# A minibinder against an actinomycete flavodoxin domain

A methionine sits midway along a helical stretch of the target, with a lysine one turn before it and an arginine-bearing loop nearby. Together they form the site on this flavodoxin domain-containing protein from Actinomycetes that a 79-residue helical minibinder is designed against. All structures and binding outcomes here come from computation, and none has been measured.

Target sequence: MSVLVAYTSKTGFTKTYAEWIAADLGATLVTTDELTPELIAEHDVIVHGGGNRAGNLGGLSKFLKLWDELRGKQVVLWYTGASPENPEANARQWEKVLTPEQCDAAKLFYLRGGFDMGILRGKDKLMMSGMRSALKLKPNLSPSEQGMLKMFDNPIRDLDREAVNPLVEYVRAL

Starting binder: SLDEFERTSGHTPASKRFVRAMRTFQSIFRASLEDDGEDSEEDVEEMESALREIQALAAKNPLIAEVFHQEMMALPQGQ

Co-folded model of the target and the binder:
Amino acid sequence: MSVLVAYTSKTGFTKTYAEWIAADLGATLVTTDELTPELIAEHDVIVHGGGNRAGNLGGLSKFLKLWDELRGKQVVLWYTGASPENPEANARQWEKVLTPEQCDAAKLFYLRGGFDMGILRGKDKLMMSGMRSALKLKPNLSPSEQGMLKMFDNPIRDLDREAVNPLVEYVRAL
Amino acid sequence: SLDEFERTSGHTPASKRFVRAMRTFQSIFRASLEDDGEDSEEDVEEMESALREIQALAAKNPLIAEVFHQEMMALPQGQ
Repeated sequence: MSVLVAYTSKTGFTKTYAEWIAADLGATLVTTDELTPELIAEHDVIVHGGGNRAGNLGGLSKFLKLWDELRGKQVVLWYTGASPENPEANARQWEKVLTPEQCDAAKLFYLRGGFDMGILRGKDKLMMSGMRSALKLKPNLSPSEQGMLKMFDNPIRDLDREAVNPLVEYVRAL
Repeated sequence: SLDEFERTSGHTPASKRFVRAMRTFQSIFRASLEDDGEDSEEDVEEMESALREIQALAAKNPLIAEVFHQEMMALPQGQ
């Protein structure tokens, strides 16, 4: 069973997960930009992941343009985000970016990425700075908002190597 | 929404500056979501200037601060 892992990563967290998944599965590892119909045809299982940037899952739109080539393949998707895993919220995110057919056909995972203001640059840093200041000006923060504000002072840099295990075990059982 | 704020409360010079700055900030960021390319130095400078103005205005006006919060939370953050 041949496995292809493709990814799109801006801050490196998604790349780290892709590298771990590919190592555990003995997979061919490429970026989303390197995907071709020929490469997909050569593999039985196609795994793709991207980072969540304000609801835009990195590389997913480009990956889905190849959906005709992906039909009949085992398709596994993940995305990374800064928030703790929340199955209902994660499912809603997938529903925003996938058709019902795609949701039914693909196996979907969430892998919590890092959050570190120190590695953000340019527009992403300014967006997060705006978020931080908007939260600081509000007098009555919800628990969710309090948690969000605390993340700015408490960066998450260490990814969990074992977090990929459910995805890897799913693929191995195919 | 920002459009609703402009319609109902956006008639002072401070409110007009806030609306313009907030739109500039959001527009530059939204455009970057459609383009995975490198950040333009000019866009970053414009977005930073807009943010500084938003922050100054929001610090002085609780209604502006509330709208600023609403607009930032309405941008999908990991959703």

In the starting model, binder helix 2 lies by target Arg53, helix 3 runs past target Lys123 and Leu126, and helix 4 covers target Met127 through Lys138. Each candidate adds mutations to the baseline, the best design so far, and is compared with it. Mutated residues always belong to the binder. Residues numbered above 79 belong to the target, and lower-numbered target residues are marked as such.

## The two ends of the target helix

The first candidate changes Asp39 to Ser and Phe68 to Ala. Asp39, in the loop before helix 3, touches Lys123 and hydrogen-bonds to its backbone, while Phe68 on helix 4 covers Gly130, Ser133, Ala134 and Leu137. Predicted affinity decreases sharply, and the starting design remains the baseline. The binder no longer settles into a reliable pose, so new contacts cannot be read. Trimming side chains at both ends of the site may remove too much support at once.

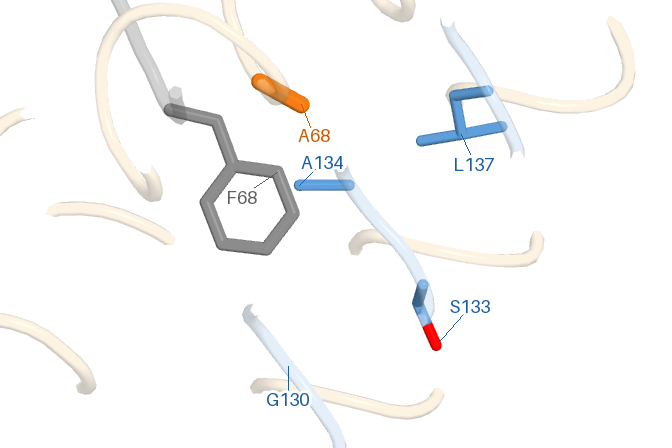
Phe68 to Ala near target Gly130, Ser133, Ala134 and Leu137, with the old side chain gray, the new one orange and target residues blue. The close-ups each come from a single predicted structure, whose polar contacts are dashed; the description keeps to bonds found in a majority of the models.

## The arginine loop and the face under helix 4

Next come Ser32 to Met and Ser40 to Val. Ser32 on helix 2 hydrogen-bonds to target Arg53 through both side chain and backbone; loop residue Ser40 only grazes Lys123. The modelled interaction gets weaker, and both mutations are dropped. Met32 rests against target Arg53, Lys123 and Met127 without those hydrogen bonds, Val40 has no lasting contact, and Phe25 loses Met127. A long nonpolar chain seems a poor substitute for a small polar one here.

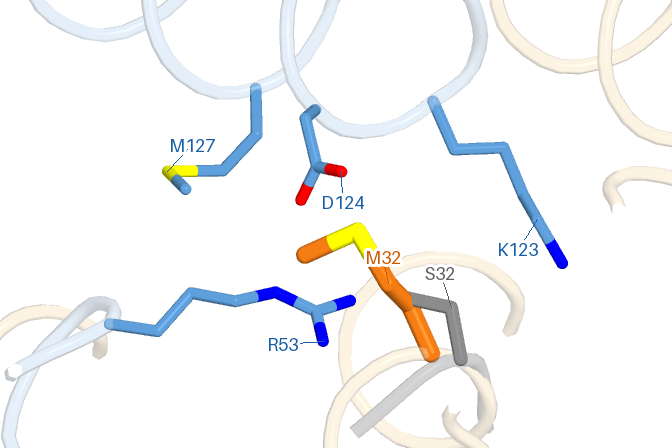
Ser32 to Met, with target Arg53, Lys123, Asp124 and Met127.

On helix 4, a candidate combines His69 to Tyr with Pro76 to Met. His69 touches Lys138 and hydrogen-bonds to Glu145, and Pro76 lies against target Ala54. Predicted affinity increases, making this the new baseline. Tyr69 keeps the histidine's contacts and adds Met131, Ala134 and Leu135, the last of which Met73 gives up. Met76 reaches Met127, Met131 and Met148. Fuller coverage of this hydrophobic face is the likely reason, though the credit cannot be divided between the mutations.

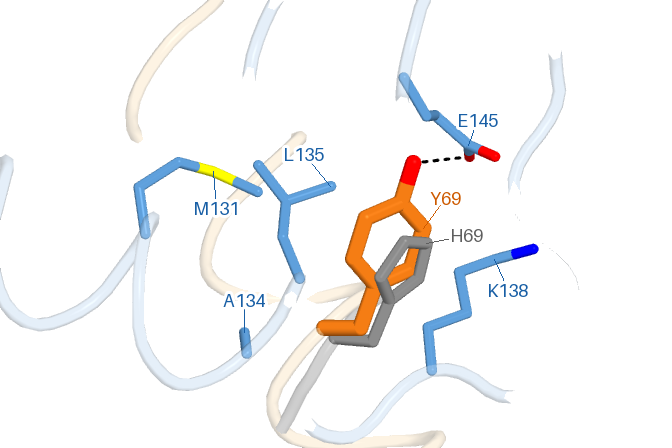
His69 to Tyr, with target Met131, Ala134, Leu135, Lys138 and Glu145.

## Around Lys123

Ser32 to Leu is tried with Asp43 to Trp. Ser32 touches Lys123 as well as bonding to target Arg53, and Asp43 on helix 3 forms a salt bridge with Lys123. The pair is expected to hurt and is not kept. Leu32 retains only Lys123, Trp43 finds no stable partner, and Phe25 and Met47 lose Met127. Asp39 picks up a salt bridge to the lysine, but this apparently cannot repay the loss of two polar anchors.

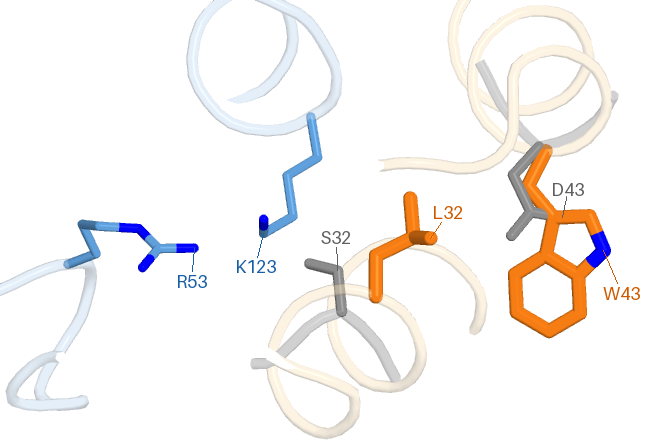
Ser32 to Leu and Asp43 to Trp, with target Arg53 and Lys123.

Another candidate carries Gly37 to Asn and Val44 to Ile. Gly37, in the binder loop, brushes target Lys10, and Val44 on helix 3 sits against Gly122. Predicted affinity is about the same, so the baseline stands. Asn37 makes no consistent contact, while Ile44 extends to Lys123 and Leu126. Met47 loses Met127, so the extra packing may be offset nearby.

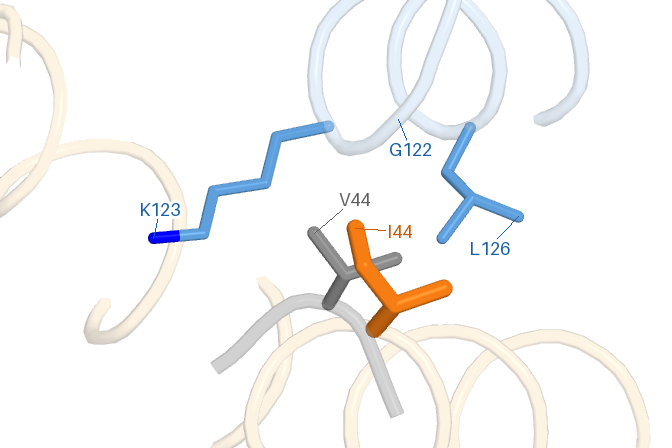
Val44 to Ile, with target Gly122, Lys123 and Leu126.

Two loop mutations follow, Asp36 to Glu and Asp39 to Asn. The aspartates hydrogen-bond to the backbones of target Gly59 and Lys123, respectively. The modelled interaction is essentially unchanged, and neither mutation is adopted. Both new side chains lose the bond and only skim their partners. This suggests that neither hydrogen bond is essential, and that position 39 can do without its charge when size and polarity are preserved.

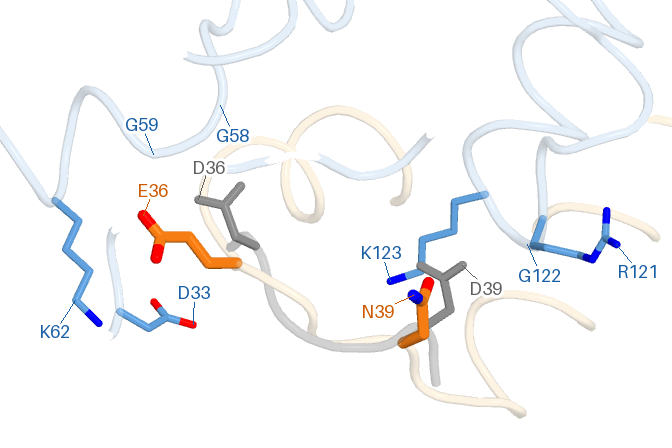
Asp36 to Glu and Asp39 to Asn, with target residues including Gly58, Gly59, Gly122 and Lys123.

## The rim and the Ala134 patch

Asp36 to Glu returns, now with Ala65 to Tyr. Asp36 bonds to the backbone of target Gly59, and Ala65 on helix 4 touches Leu137. Predicted affinity holds level, as does the baseline. Glu36 keeps the hydrogen bond this time, Tyr65 lies against Pro139, and Tyr69 loses Leu135. The added ring seems to exchange one rim contact for another.

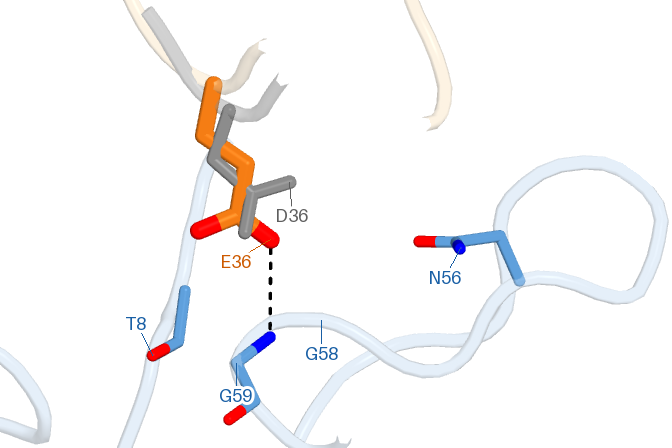
Asp36 to Glu, with target Thr8, Asn56, Gly58 and Gly59.

The next candidate takes Tyr69 to Glu and Met72 to Phe. Tyr69 spans Met131, Ala134, Leu135 and Lys138 and bonds to Glu145; Met72 covers Met127, Gly130, Met131 and Ala134. No clear change in binding is expected, and the pair is set aside. Glu69 keeps Ala134 and Lys138 but puts a negative charge near Glu145, while Phe72 keeps all but Ala134. The contacts do not explain why this costs so little, although phenylalanine does preserve the hydrophobic character of position 72.

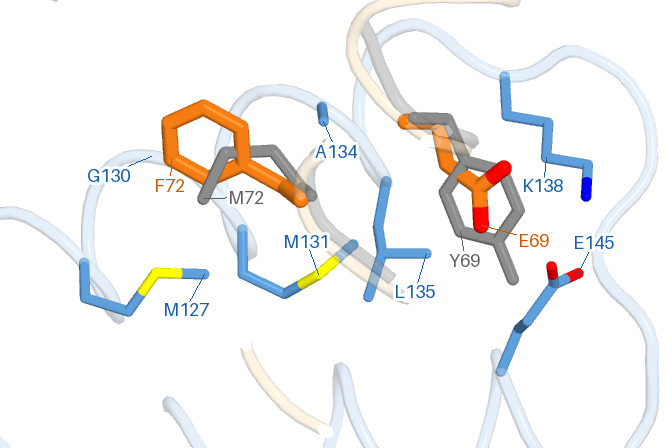
Tyr69 to Glu and Met72 to Phe, with target Met127, Met131, Ala134, Lys138 and Glu145.

## The Arg53 to Asn56 loop and neighboring contacts

Leu33 to Val comes with Gln77 to Thr. Leu33 on helix 2 leans on target Arg53 and Asn56, and its backbone bonds to the asparagine. Gln77 on helix 4 lightly touches target Ala54 and Lys96. The modelled interaction gets stronger, and this candidate becomes the baseline. The Val33 backbone bonds to both target Arg53 and Asn56, Phe29 gains contact with that arginine, and Thr77 stays peripheral. The shorter side chain may let helix 2 fit the loop more closely, though valine is not tested alone.

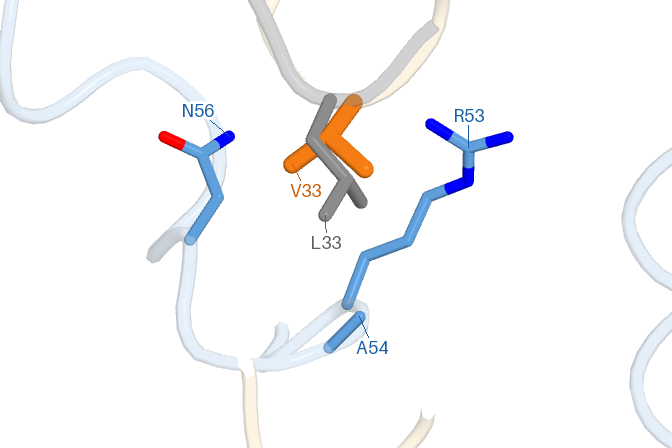
Leu33 to Val, with target Arg53, Ala54 and Asn56.

A candidate then pairs Ser32 to Gln with Met47 to Ile. Ser32 still bonds to target Arg53, and Met47 on helix 3 lies across Lys123 and Leu126. Predicted affinity decreases by a wide margin, so both are discarded. Ile47 keeps the same partners, but Gln32 hardly reaches target Arg53 or Lys123, and Phe25, Ile28 and Phe29 lose contacts. Since even polar glutamine loses the bonds, size probably matters at position 32; the branched Ile47 may also contribute.

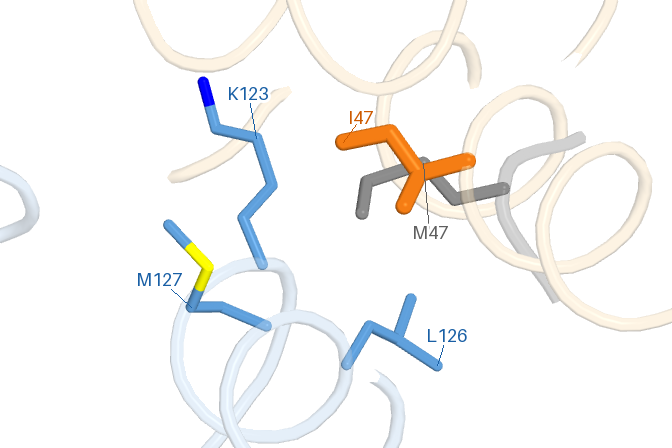
Met47 to Ile, with target Lys123, Leu126 and Met127.

In the binder loop, Glu34 to Ile is combined with Asp36 to Glu. The old residues make only glancing contact with target Asn56 and Thr8, respectively. Predicted binding stays about where it was, and the baseline is retained. Ile34 has no regular partner. Glu36 gains a hydrogen bond to target Asn56 while Val33 loses its bond to target Arg53, possibly an even trade.

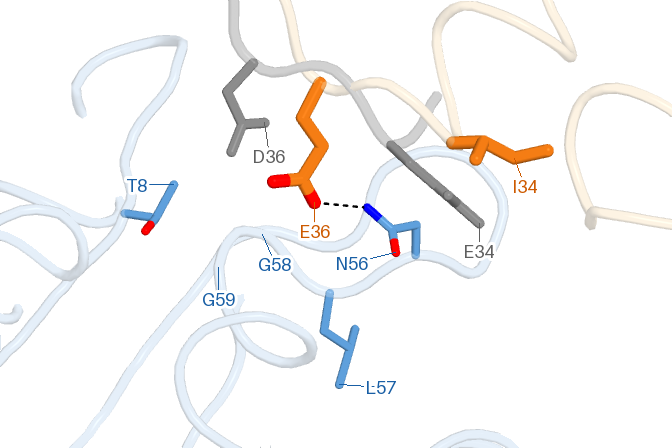
Asp36 to Glu and Glu34 to Ile, with target Thr8, Asn56, Leu57, Gly58 and Gly59.

## The methionine patch and its borders

Asp35 to Glu accompanies Met76 to Ile. Loop residue Asp35 just brushes target Arg53, whereas Met76 lies among Met127, Met131 and Met148. The modelled interaction is little changed, and neither is carried forward. Glu35 makes no steady contact, and Ile76 swaps Met148 for Met128 while keeping the others. The patch appears to accept more than one hydrophobic shape.

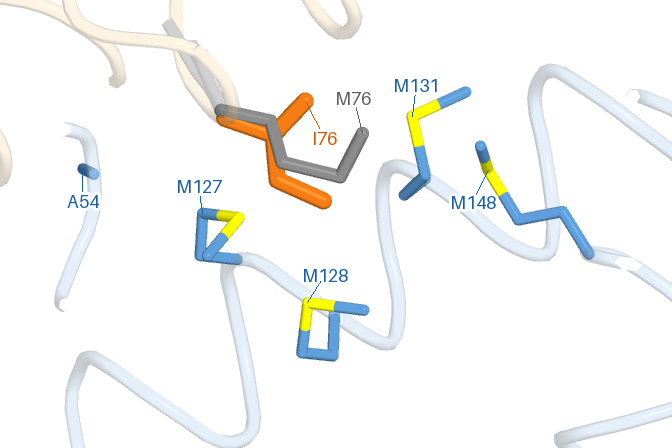
Met76 to Ile, with target Met127, Met128, Met131 and Met148.

Next are Ala59 to Ser and Leu75 to Arg. Ala59 on helix 3 grazes Leu137, and Leu75 on helix 4 rests on Met127. This candidate is expected to hurt badly and is dropped. Ser59 behaves like the alanine, but Arg75 only skims Met127 and target Arg53 through Asn56. Ser32 and Val33 lose their backbone bonds to that loop. A long positive side chain beside the target's arginine probably disturbs the loop while giving up hydrophobic packing.

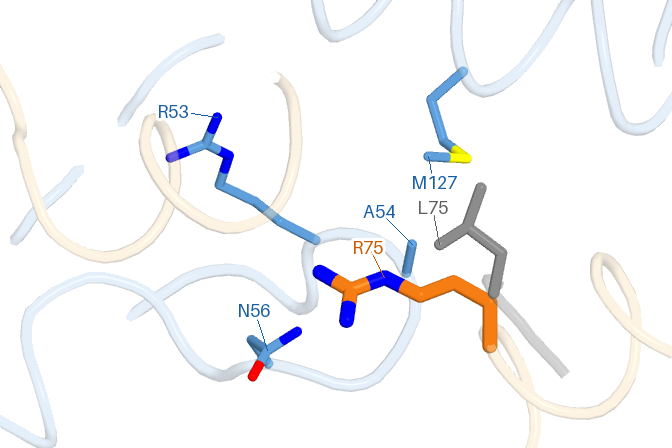
Leu75 to Arg, with target Arg53, Ala54, Asn56 and Met127.

## Along the target helix

Glu48 to Gln is paired with Phe68 to Glu. Glu48 on helix 3 touches Leu126, and Phe68 covers Gly130, Ser133 and Ala134. Predicted affinity shows no real change, leaving the baseline in place. Gln48 keeps Leu126, Glu68 retains only Ala134, and Met72 and Met76 each lose some packing. An aromatic ring at 68 therefore seems dispensable in this design, and its loss alone may not explain the first candidate's large decrease.

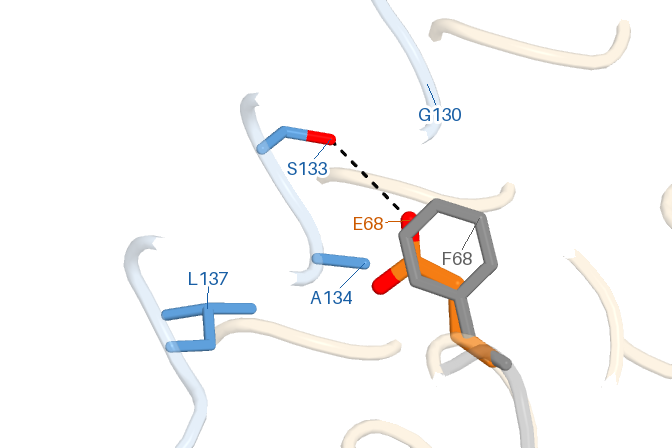
Phe68 to Glu, with target Gly130, Ser133, Ala134 and Leu137.

Another candidate changes Met47 to Gln and Met73 to Arg. Met47 contacts Lys123 and Leu126, while Met73 on helix 4 contacts Met131 and Met148. The modelled interaction gets weaker, so both methionines stay. Gln47 keeps its neighbors, Arg73 loses Met148, and Val33 loses its bond to target Arg53. Polar groups probably suit these largely nonpolar surfaces less well, though either mutation could be responsible.

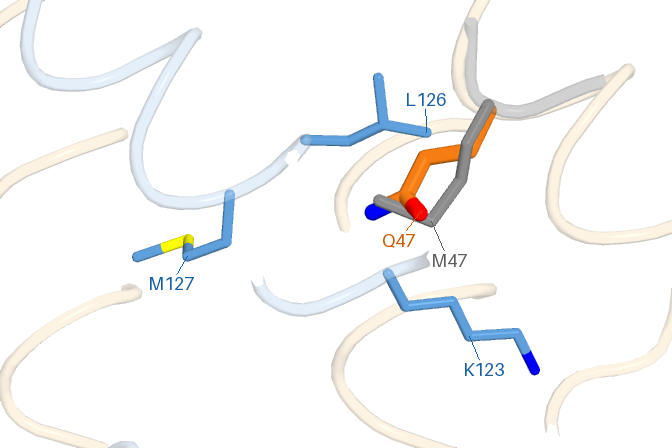
Met47 to Gln, with target Lys123, Leu126 and Met127.

Val44 to Ile reappears with Glu48 to Arg. Val44 touches Gly122, and Glu48 touches Leu126. The expected effect is neutral, and the baseline continues. Ile44 again adds Lys123 and Leu126, and Arg48 keeps the leucine contact. Tolerance of a charge reversal suggests that position 48 meets the target through its carbon chain, with the tip mattering little.

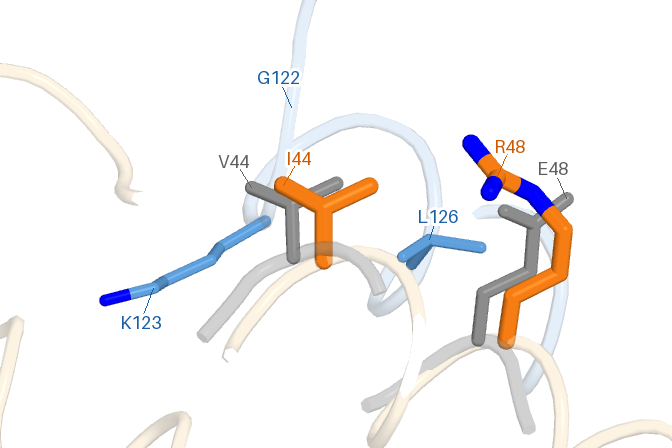
Val44 to Ile and Glu48 to Arg, with target Gly122, Lys123 and Leu126.

A further candidate has Asp39 to Pro and Glu48 to Ser. Asp39 touches Lys123 and bonds to its backbone; Glu48 lies against Leu126. Predicted affinity decreases steeply, and the mutations are not kept. Both new residues still touch their partners, but Pro39 lacks the hydrogen bond. Gly37 and Glu38 form new polar links to Lys123, while Phe25, Ile28 and Phe29 lose packing. Because Asn39 loses the same bond without a clear predicted cost, proline reshaping the loop is a likelier cause, although Ser48 cannot be excluded.

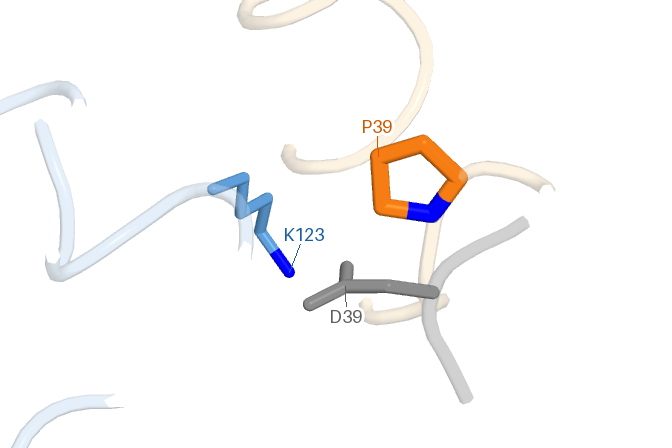
Asp39 to Pro beside target Lys123, with the old binder superimposed on the new pose.

Met72 to Glu is tested with Gly78 to Ala. Met72 covers Met127, Gly130, Met131 and Ala134, and Gly78 in the binder's tail brushes target Ala54. The pair is expected to hurt and is dropped. Ala78 remains marginal. Glu72 hydrogen-bonds to the Met131 backbone but loses Met127 and Ala134. A carboxylate probably fits this hydrophobic surface poorly, consistent with phenylalanine being tolerated here.

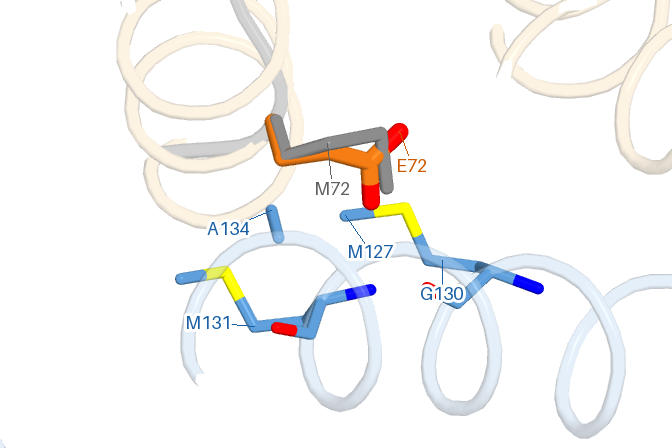
Met72 to Glu, with target Met127, Gly130, Met131 and Ala134.

## The whole interface

The best design carries Leu33 to Val, His69 to Tyr, Pro76 to Met and Gln77 to Thr. Its predicted affinity is far higher than that of the starting binder, and its interface is modelled with confidence.

Final binder: SLDEFERTSGHTPASKRFVRAMRTFQSIFRASVEDDGEDSEEDVEEMESALREIQALAAKNPLIAEVFYQEMMALMTGQ

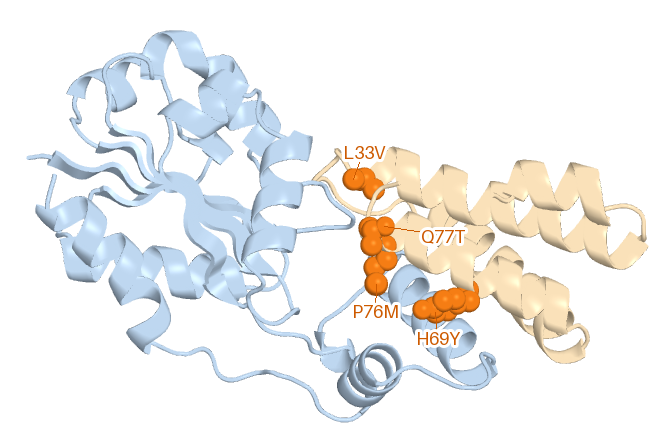
The final complex, with the target pale blue, the binder pale orange and side chains that differ from the start as orange spheres.

The predictions favor a broad hydrophobic cover over Leu126, Met127, Met131 and Met148, supplied by binder Phe25, Phe29, Met47, Leu51, Met72, Met73, Leu75 and Met76. Phe at 72 and Ile at 76 appear acceptable, and Tyr69 extends the cover while bonding to Glu145. At the polar end, they favor a small hydrogen-bonding Ser32 and a compact Val33 against target Arg53 and Asn56, with acidic Asp43 and Asp or Asn at 39 beside Lys123.

Positions 34 to 37, 44, 65 and 68 tolerate some substitutions with no predicted gain, as does 48 with a long side chain. Because mutations come in pairs, blame for any single one is an inference. With that caution, the predictions argue against larger side chains at 32, Ser or Pro at 39, Trp at 43, Ile or Gln at 47, and charged residues at 72, 73 or 75 over the target's methionines.